Designing a minibinder for a Staphylococcus pathogenicity island protein

The surface that this binder covered on its target, a pathogenicity island protein from Staphylococcus, was broad and varied. It included exposed strand edges with backbone groups free for hydrogen bonding, nonpolar patches on the neighboring helices, and loops rich in charged side chains. The 67-residue starting design spread a helix, strands and long loops across it.

Target sequence: MDNRHLKNLIVDYIENNKGTSFVELESIFVREGYDYKGQVAFANAEYPNILYWSGWNQEAMDIIIELINDKVIDIEQCLEEVYLIDGKCLKYPLPKNNISDEKEYWIPIVFNSVKEAIK

Starting binder: QIYTKEEVLEISKEKGLVYVGLDSKNQRLALLLKDEDGNVYVIPVNGKDKEPKPYPFPSDFDPVEEV

Co-folded model of the target and the binder:
């Protein structure tokens, strides 16, 4: 699969589906026959014990990272219920009052189109 | 009552969720990568400093759960 085609499908989906989860992107990968599975996690660089998602390979993560770095899409925190509806979650606690350096946390996020958000 | 996904997303947007005082703007992002020996590294993917750093936790990476 050419990554340009996959990027275009992802961007089109996000433009038409505000608040797209990682689970929805996995459905695109499955539909297109793209092998996204691996052991790479997406995390906060300053607090790397805060994970946004996991279970992808590096090529799949690089697709969304390039879109973020090119300012095509951005991320937004969301309620855990978005992921529960979509059918997957991470097994880490959500941070509440503070973040301990001694354990891992999950912050659920969704993707939005930067172009459509300007409207 | 059960909320639809669209209703949950709207609630999230209205609340402007900021977990534990983390500002969603200017967030530094990274990948967590495991090498052949099982060591995990933090690889920043935006910002000026992209130097890999060791990940400080033991990693038993299978955190995704079907719901």

Every structure and outcome described here was computed, and no affinity was measured. A script chose the substitutions, and each candidate was built from and compared with the working design, meaning the best binder up to that point. Substitutions always refer to the binder.

Candidate 1. I11V shortened a helix residue resting on target L79, and Y19T replaced a loop tyrosine that lay against target Q77, L94, I107 and P108 and hydrogen-bonded to the backbone of C78. Predicted affinity decreased sharply, and the binder could not be placed with confidence. Threonine probably could not fill the space left by the ring, although I11V may have contributed.

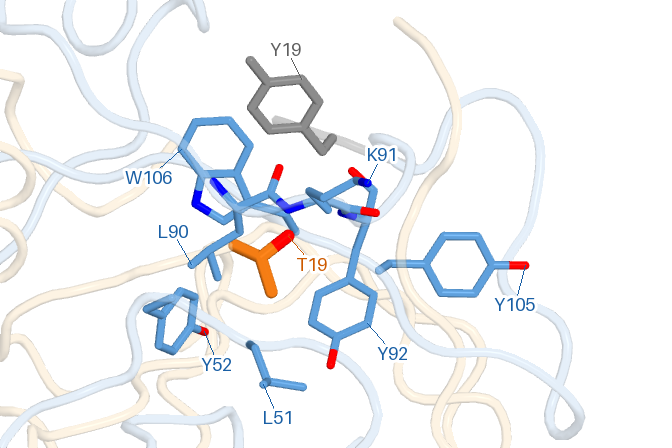
Y19T laid onto the earlier pose, with the old side chain in gray, the new one in orange and target residues, including L51, Y52 and Y92, in blue. Only one of the repeated predictions is pictured each time, with dashes for its possible hydrogen bonds; the discussion ignores those that don't recur across predictions.

Candidate 2. L29F enlarged a first-strand residue touching target F42 and I68, while E66L removed a third-strand glutamate beside target K88. Predicted affinity was essentially unchanged, so the starting design stayed. F29 kept the old partners and also reached target Y52 and I75, whereas L66 only grazed target C89. Backbone hydrogen bonds to target Q77 and K91 disappeared elsewhere, perhaps offsetting the extra packing.

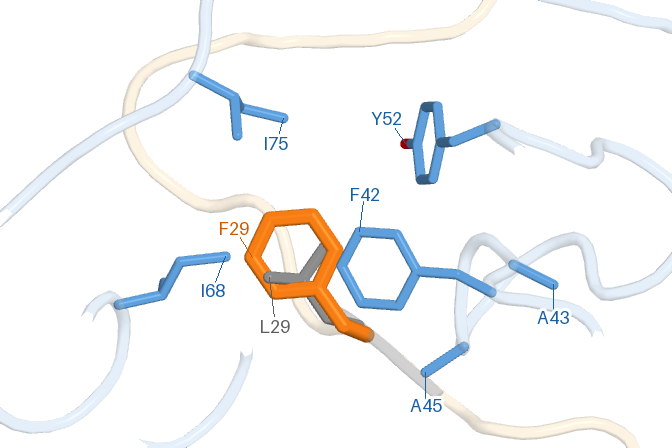
L29F with target F42, Y52, I68 and I75.

Candidate 3. R28I, A30W, L33T and E66K came together. Binder R28 and A30 had paired with the backbone of target A45 and A43, L33 had touched target V40 and Q58, and E66 had leaned on target K88. The predicted effect was strongly negative, with no reliable binding arrangement. A tryptophan in place of a small alanine may have pried the paired backbones apart, but it was not tested alone.

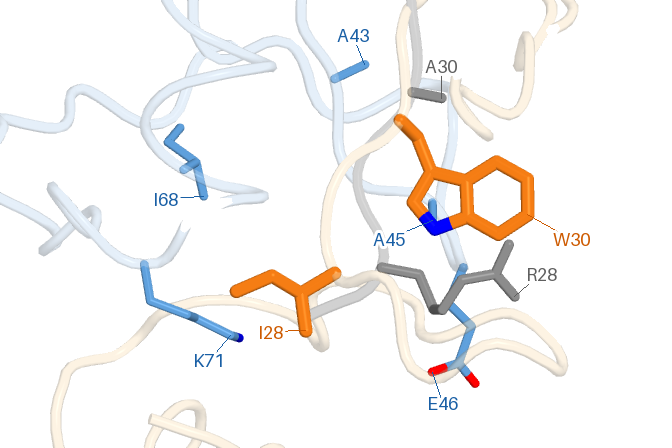
A30W and R28I with target A43, A45, E46 and I68.

Candidate 4. The substitutions were L31E, F61V, E65P and V67A. Binder L31 had sat among target V40, F42, M61 and I65, F61 had brushed target Q39, and E65 and V67 had paired with the backbone of target C89 and G87. The modelled interface deteriorated severely, leaving the binder's position uncertain. Likely causes were the charge that glutamate brought to a nonpolar patch and proline's lack of an amide hydrogen for strand pairing.

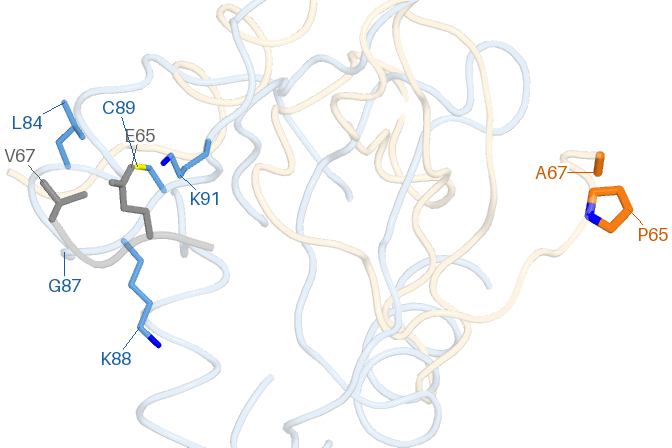
V67A and E65P laid onto the earlier pose, with target L84, G87, C89 and K91.

Candidate 5. L9F altered a helix contact with target G19, V82 and V110, and L32M a strand contact with target A41, A43 and L51. In the loops, N46L changed a residue skimming target N69, and F57M one lying against target N49 and E102 to E104. The set was predicted to diminish binding greatly. No trustworthy complex emerged, so contacts could not show which change was responsible.

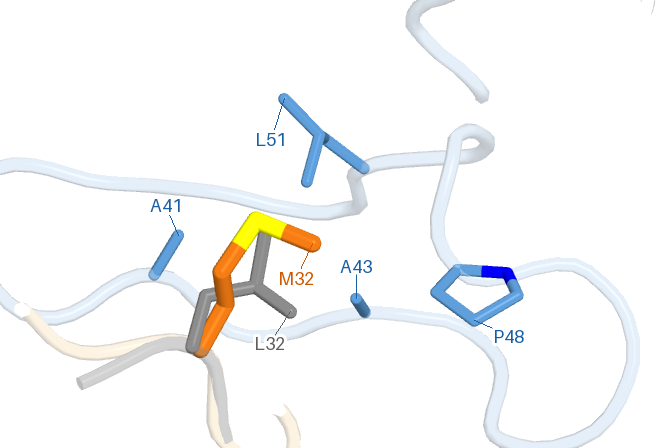
L32M with target A41, A43, P48 and L51.

Candidate 6. L33K replaced the leucine on target V40 and Q58, and E66Y the glutamate on target K88. The predicted effect was neutral, and neither was carried forward. Both new side chains kept those partners, and K33 added a hydrogen bond to target Q58. Lysine plausibly fitted because its hydrocarbon stem could pack like leucine while its tip met a polar group.

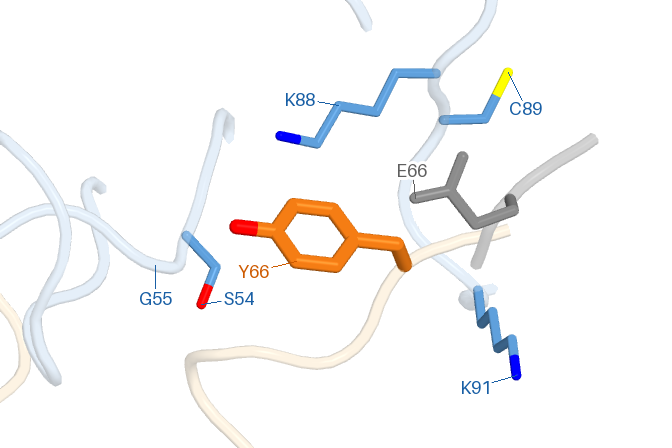
E66Y with target S54, K88, C89 and K91, the earlier binder laid onto the new pose.

Candidate 7. V18Q changed a loop residue whose backbone hydrogen-bonded to target Q77, and L22F a leucine touching target Y47, I50 and I99. Predicted affinity increased, and this became the working design. F22 occupied a different site, among target Y52, I75, E76, Q77 and I107, while Q18 made only glancing contact. Binder L17 and V20 gained backbone hydrogen bonds to target Q77 and P95, though binder Q27 lost its bond to target N44. The aromatic ring probably anchored the loop better, but the two substitutions were not separated.

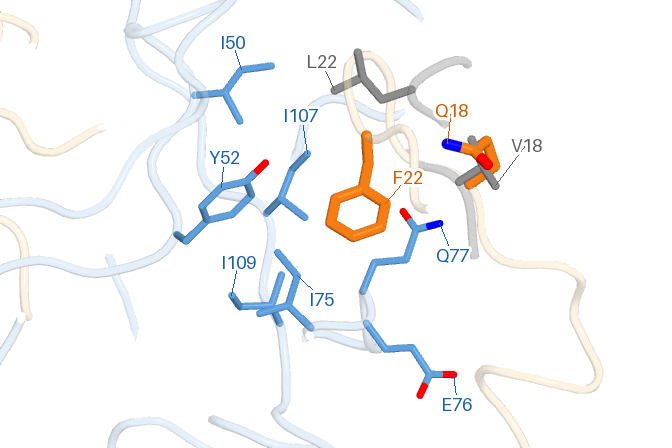
L22F and V18Q with target Y52, I75, E76, Q77 and I107.

Candidate 8. L17Q, F22Y, L32F and E66V were combined. Binder L17 had lain along target Q77 to L79, F22 against target Y52 and I107, L32 on target A41, A43 and L51, and E66 beside target K88. The predicted effect was heavily negative, and the binder found no dependable placement. Added polarity at positions 17 and 22 or crowding at 32 could each have been responsible.

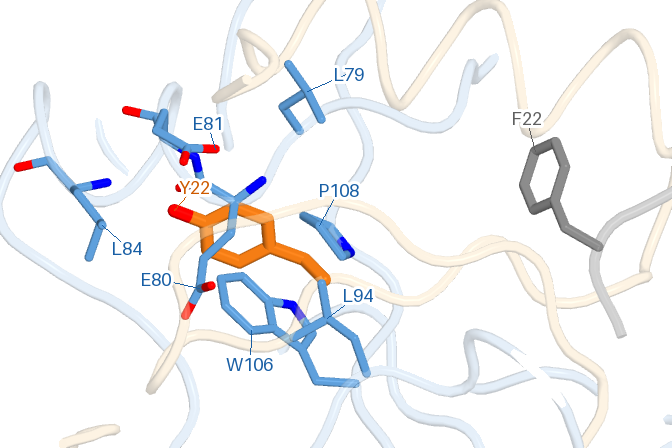
F22Y laid onto the earlier pose, with target L79, L84, L94 and W106.

Candidate 9. V20P replaced a valine that paired with the backbone of target P95 and also touched N97 and I99, while R28K replaced an arginine paired with target A45. Predicted affinity held about level, and the working design stayed. P20 packed along the same target loop without the hydrogen bond, which proline cannot donate, and K28 preserved its backbone pairing. Proline's rigidity may have compensated for the missing bond.

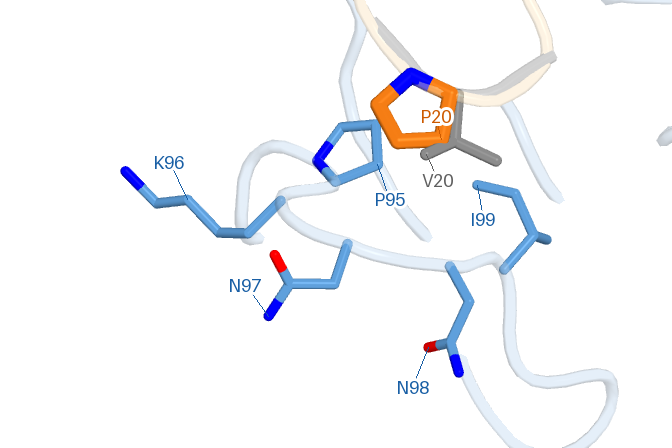
V20P with target P95, K96, N97 and I99.

Candidate 10. L29V and L31V shortened the strand leucines that together covered target V40, F42, M61, I65 and I68. The modelled interface deteriorated. V29 retained only target F42 and V31 only target V40, so neither reached the target helix carrying M61, I65 and I68. Valine was nonpolar enough for this patch but apparently too short to span it.

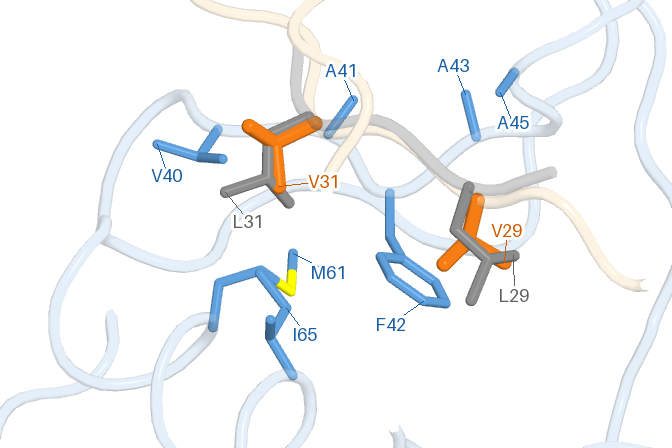
L31V and L29V with target V40, F42, M61 and I65.

Candidate 11. This candidate carried Q1S, R28K, L33K and E65V. Binder Q1 had no consistent partner, R28 and E65 had paired with the backbone of target A45 and C89, and L33 had touched target V40 and Q58. The combination was predicted to boost binding, and all four substitutions entered the working design. The backbone pairing survived, K33 hydrogen-bonded to target Q58, and V65 packed against target K91, which also gained a salt bridge to binder D60. R28K and L33K had appeared in neutral candidates, making the strand-friendly valine a plausible contributor, though nothing isolated it.

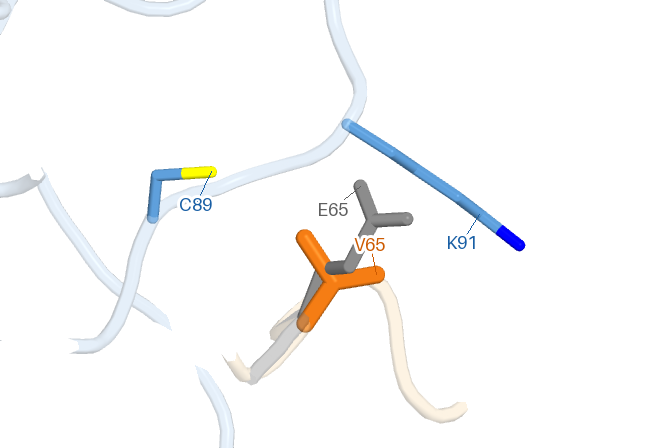
E65V with target C89 and K91.

Candidate 12. V8M lengthened a helix residue set against target L79, E81 and V82. P63W replaced a proline that nestled among target S54, L90 and Y92 and paired with the backbone of K91. Predicted affinity decreased steeply, and the complex could not be modelled reliably. Either larger side chain may have overfilled a snug site.

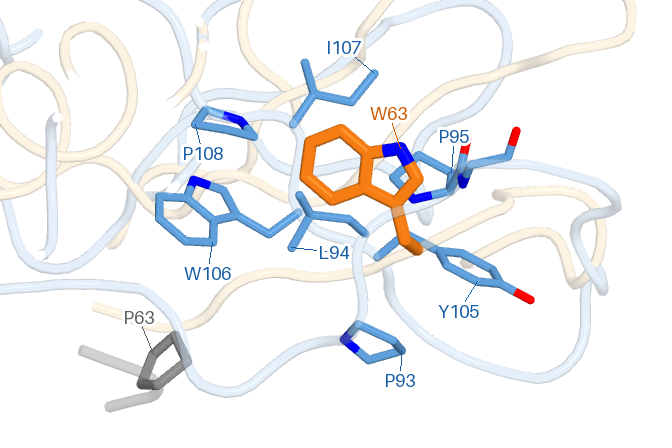
P63W laid onto the earlier pose, with target P93, L94, Y105 and W106.

Candidate 13. F22L removed the ring lodged among target Y52, I75 and I107, and E66V replaced the glutamate next to target K88. The modelled interface deteriorated badly. Neither new residue held a lasting contact, and binder L17 and G21 lost backbone hydrogen bonds to target Q77 and N44. This supported the idea of F22 as a loop anchor, although E66V, also present in candidate 8, could have shared the blame.

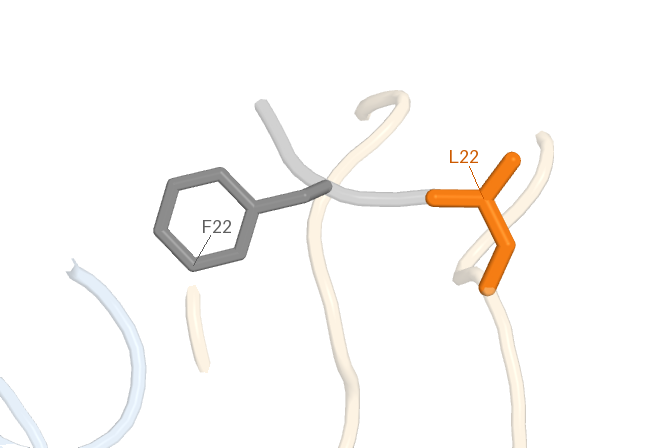
F22L, with the earlier binder laid onto the new pose.

Candidate 14. Y19F removed the hydroxyl from the tyrosine hydrogen-bonded to the backbone of target C78, and L29P replaced the leucine on target F42 and I68. The pair was predicted to diminish binding substantially. F19 kept most of its packing but lost the hydrogen bonds to target Q77 and C78, while P29 touched only target F42. The missing bonds, a proline disturbing the strand, or both could explain the loss.

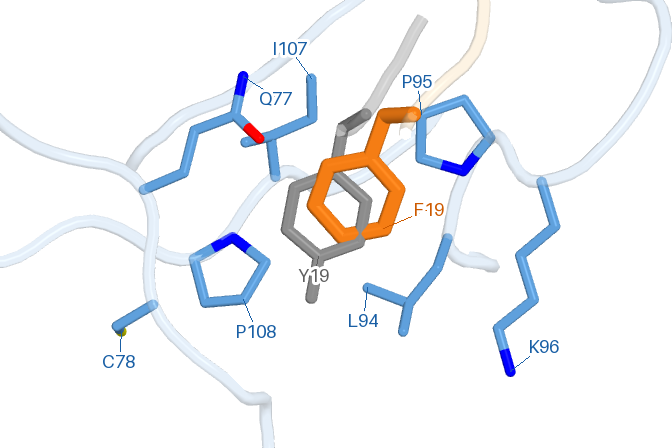
Y19F with target Q77, C78, L94, I107 and P108.

Candidate 15. G21Y, L29I, F57L and V64L were made together. Binder G21 had hydrogen-bonded to target N44, L29 had touched target F42 and I68, F57 target D101 and E102, and V64 target W53, K88 and L90. The predicted effect was negative. Y21 added packing against target Y47, I50 and I99, I29 kept its partners, L57 shifted toward target K103 and E104, and L64 lost target K88. These contacts offered no clear explanation.

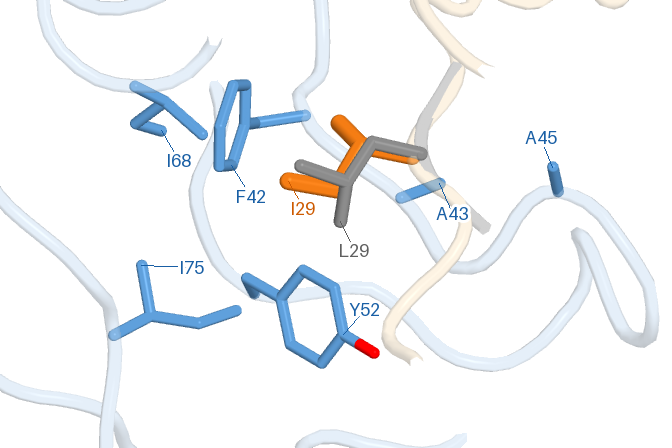
L29I with target F42, Y52, I68 and I75.

Candidate 16. Q18Y changed a residue that only brushed target Q77, and D60W removed the aspartate salt-bridged to target K91. A large decrease in predicted affinity followed. Neither aromatic side chain settled on the target, and binder K5 lost its packing against target I85 and D86. Losing the charge pair may have mattered, but earlier designs had managed without it, so the added bulk was also suspect.

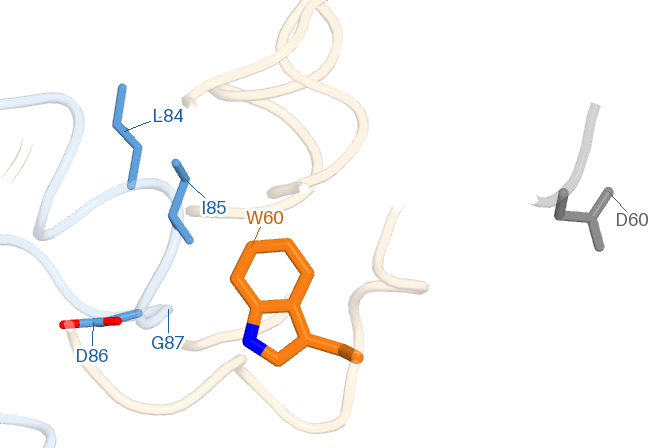
D60W with target L84, I85, D86 and G87, the earlier binder laid onto the new pose.

Candidate 17. Q18N shortened the glutamine near target Q77, and P63S replaced the proline among target S54, L90, K91 and Y92. The predicted effect was again strongly negative. Neither replacement stayed in contact, binder Y19 lost its backbone bond to target Q77, and binder F22 parted from target Y52. Together with candidate 12, this suggested that proline's compact, rigid ring suited position 63, though it was never changed alone.

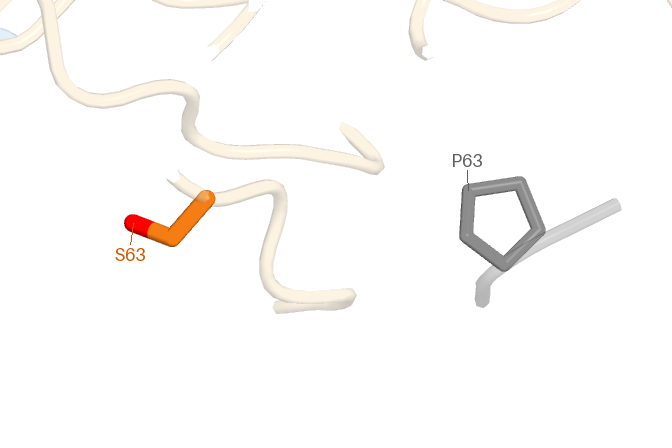
P63S, with the earlier binder laid onto the new pose.

Candidate 18. The substitutions were K5R, F22V, F57K and V65W. Binder K5 had formed salt bridges with target E24 and D86, F22 had filled the site by target Y52 and I107, F57 had touched target D101 and E102, and V65 had paired with target C89. The modelled interface deteriorated greatly. R5 lost the salt bridges, V22 no longer reached target E76 or I107, K57 kept only target E102, and W65 touched target C89 without backbone pairing. Several anchors probably weakened at once.

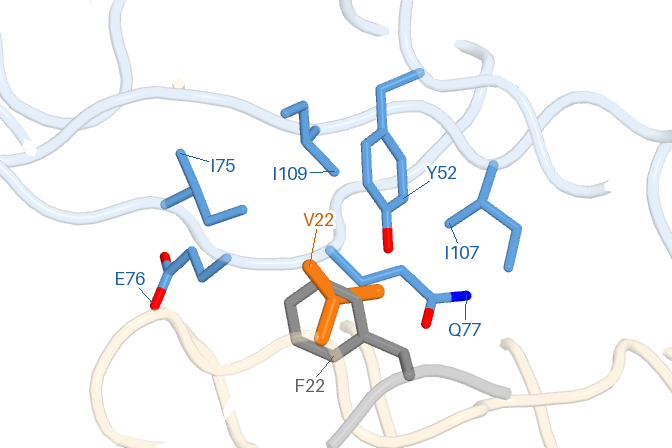
F22V with target Y52, I75, Q77 and I107.

The best design overall was candidate 11, carrying V18Q and L22F from candidate 7 along with Q1S, R28K, L33K and E65V. Its interface was modelled with confidence, and its predicted binding was far better than that of the starting design.

Final binder: SIYTKEEVLEISKEKGLQYVGFDSKNQKLALLKKDEDGNVYVIPVNGKDKEPKPYPFPSDFDPVVEV

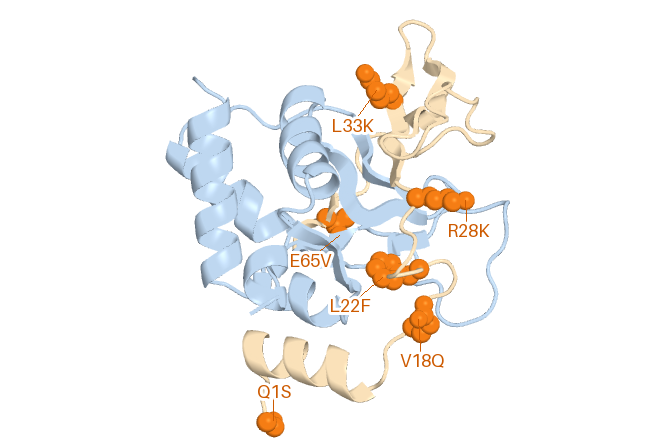
The whole final complex, with the target in pale blue, the binder in pale orange and side chains that differ from the start as orange spheres.

The predictions favor a binder that pairs its backbone with two target edges, A41 to A45 and G87 to K91. Along the first, they favor a small A30 and leucines at binder positions 29, 31 and 32, with phenylalanine tolerated at 29 and lysine at 33 able to reach target Q58. Along the second, they favor compact binder residues, P63 and valines at 64, 65 and 67, with D60 facing target K91. In the binder's loop, the preferred residues are F22, packed by target Y52, I75 and I107, and Y19, which offers both a ring and a hydrogen-bonding hydroxyl. In its helix, they are K5 beside target E24 and D86, and modest nonpolar side chains at 8, 9 and 11 over target L79 and V82.

Because every candidate changed several residues, these preferences are inferences. With that caution, the predictions argue against shortening binder positions 29 and 31 together, putting charge into their nonpolar patch, placing proline at 29 or 65, forcing tryptophan into 30, 63 or 65, and giving up the aromatic rings at 19 and 22.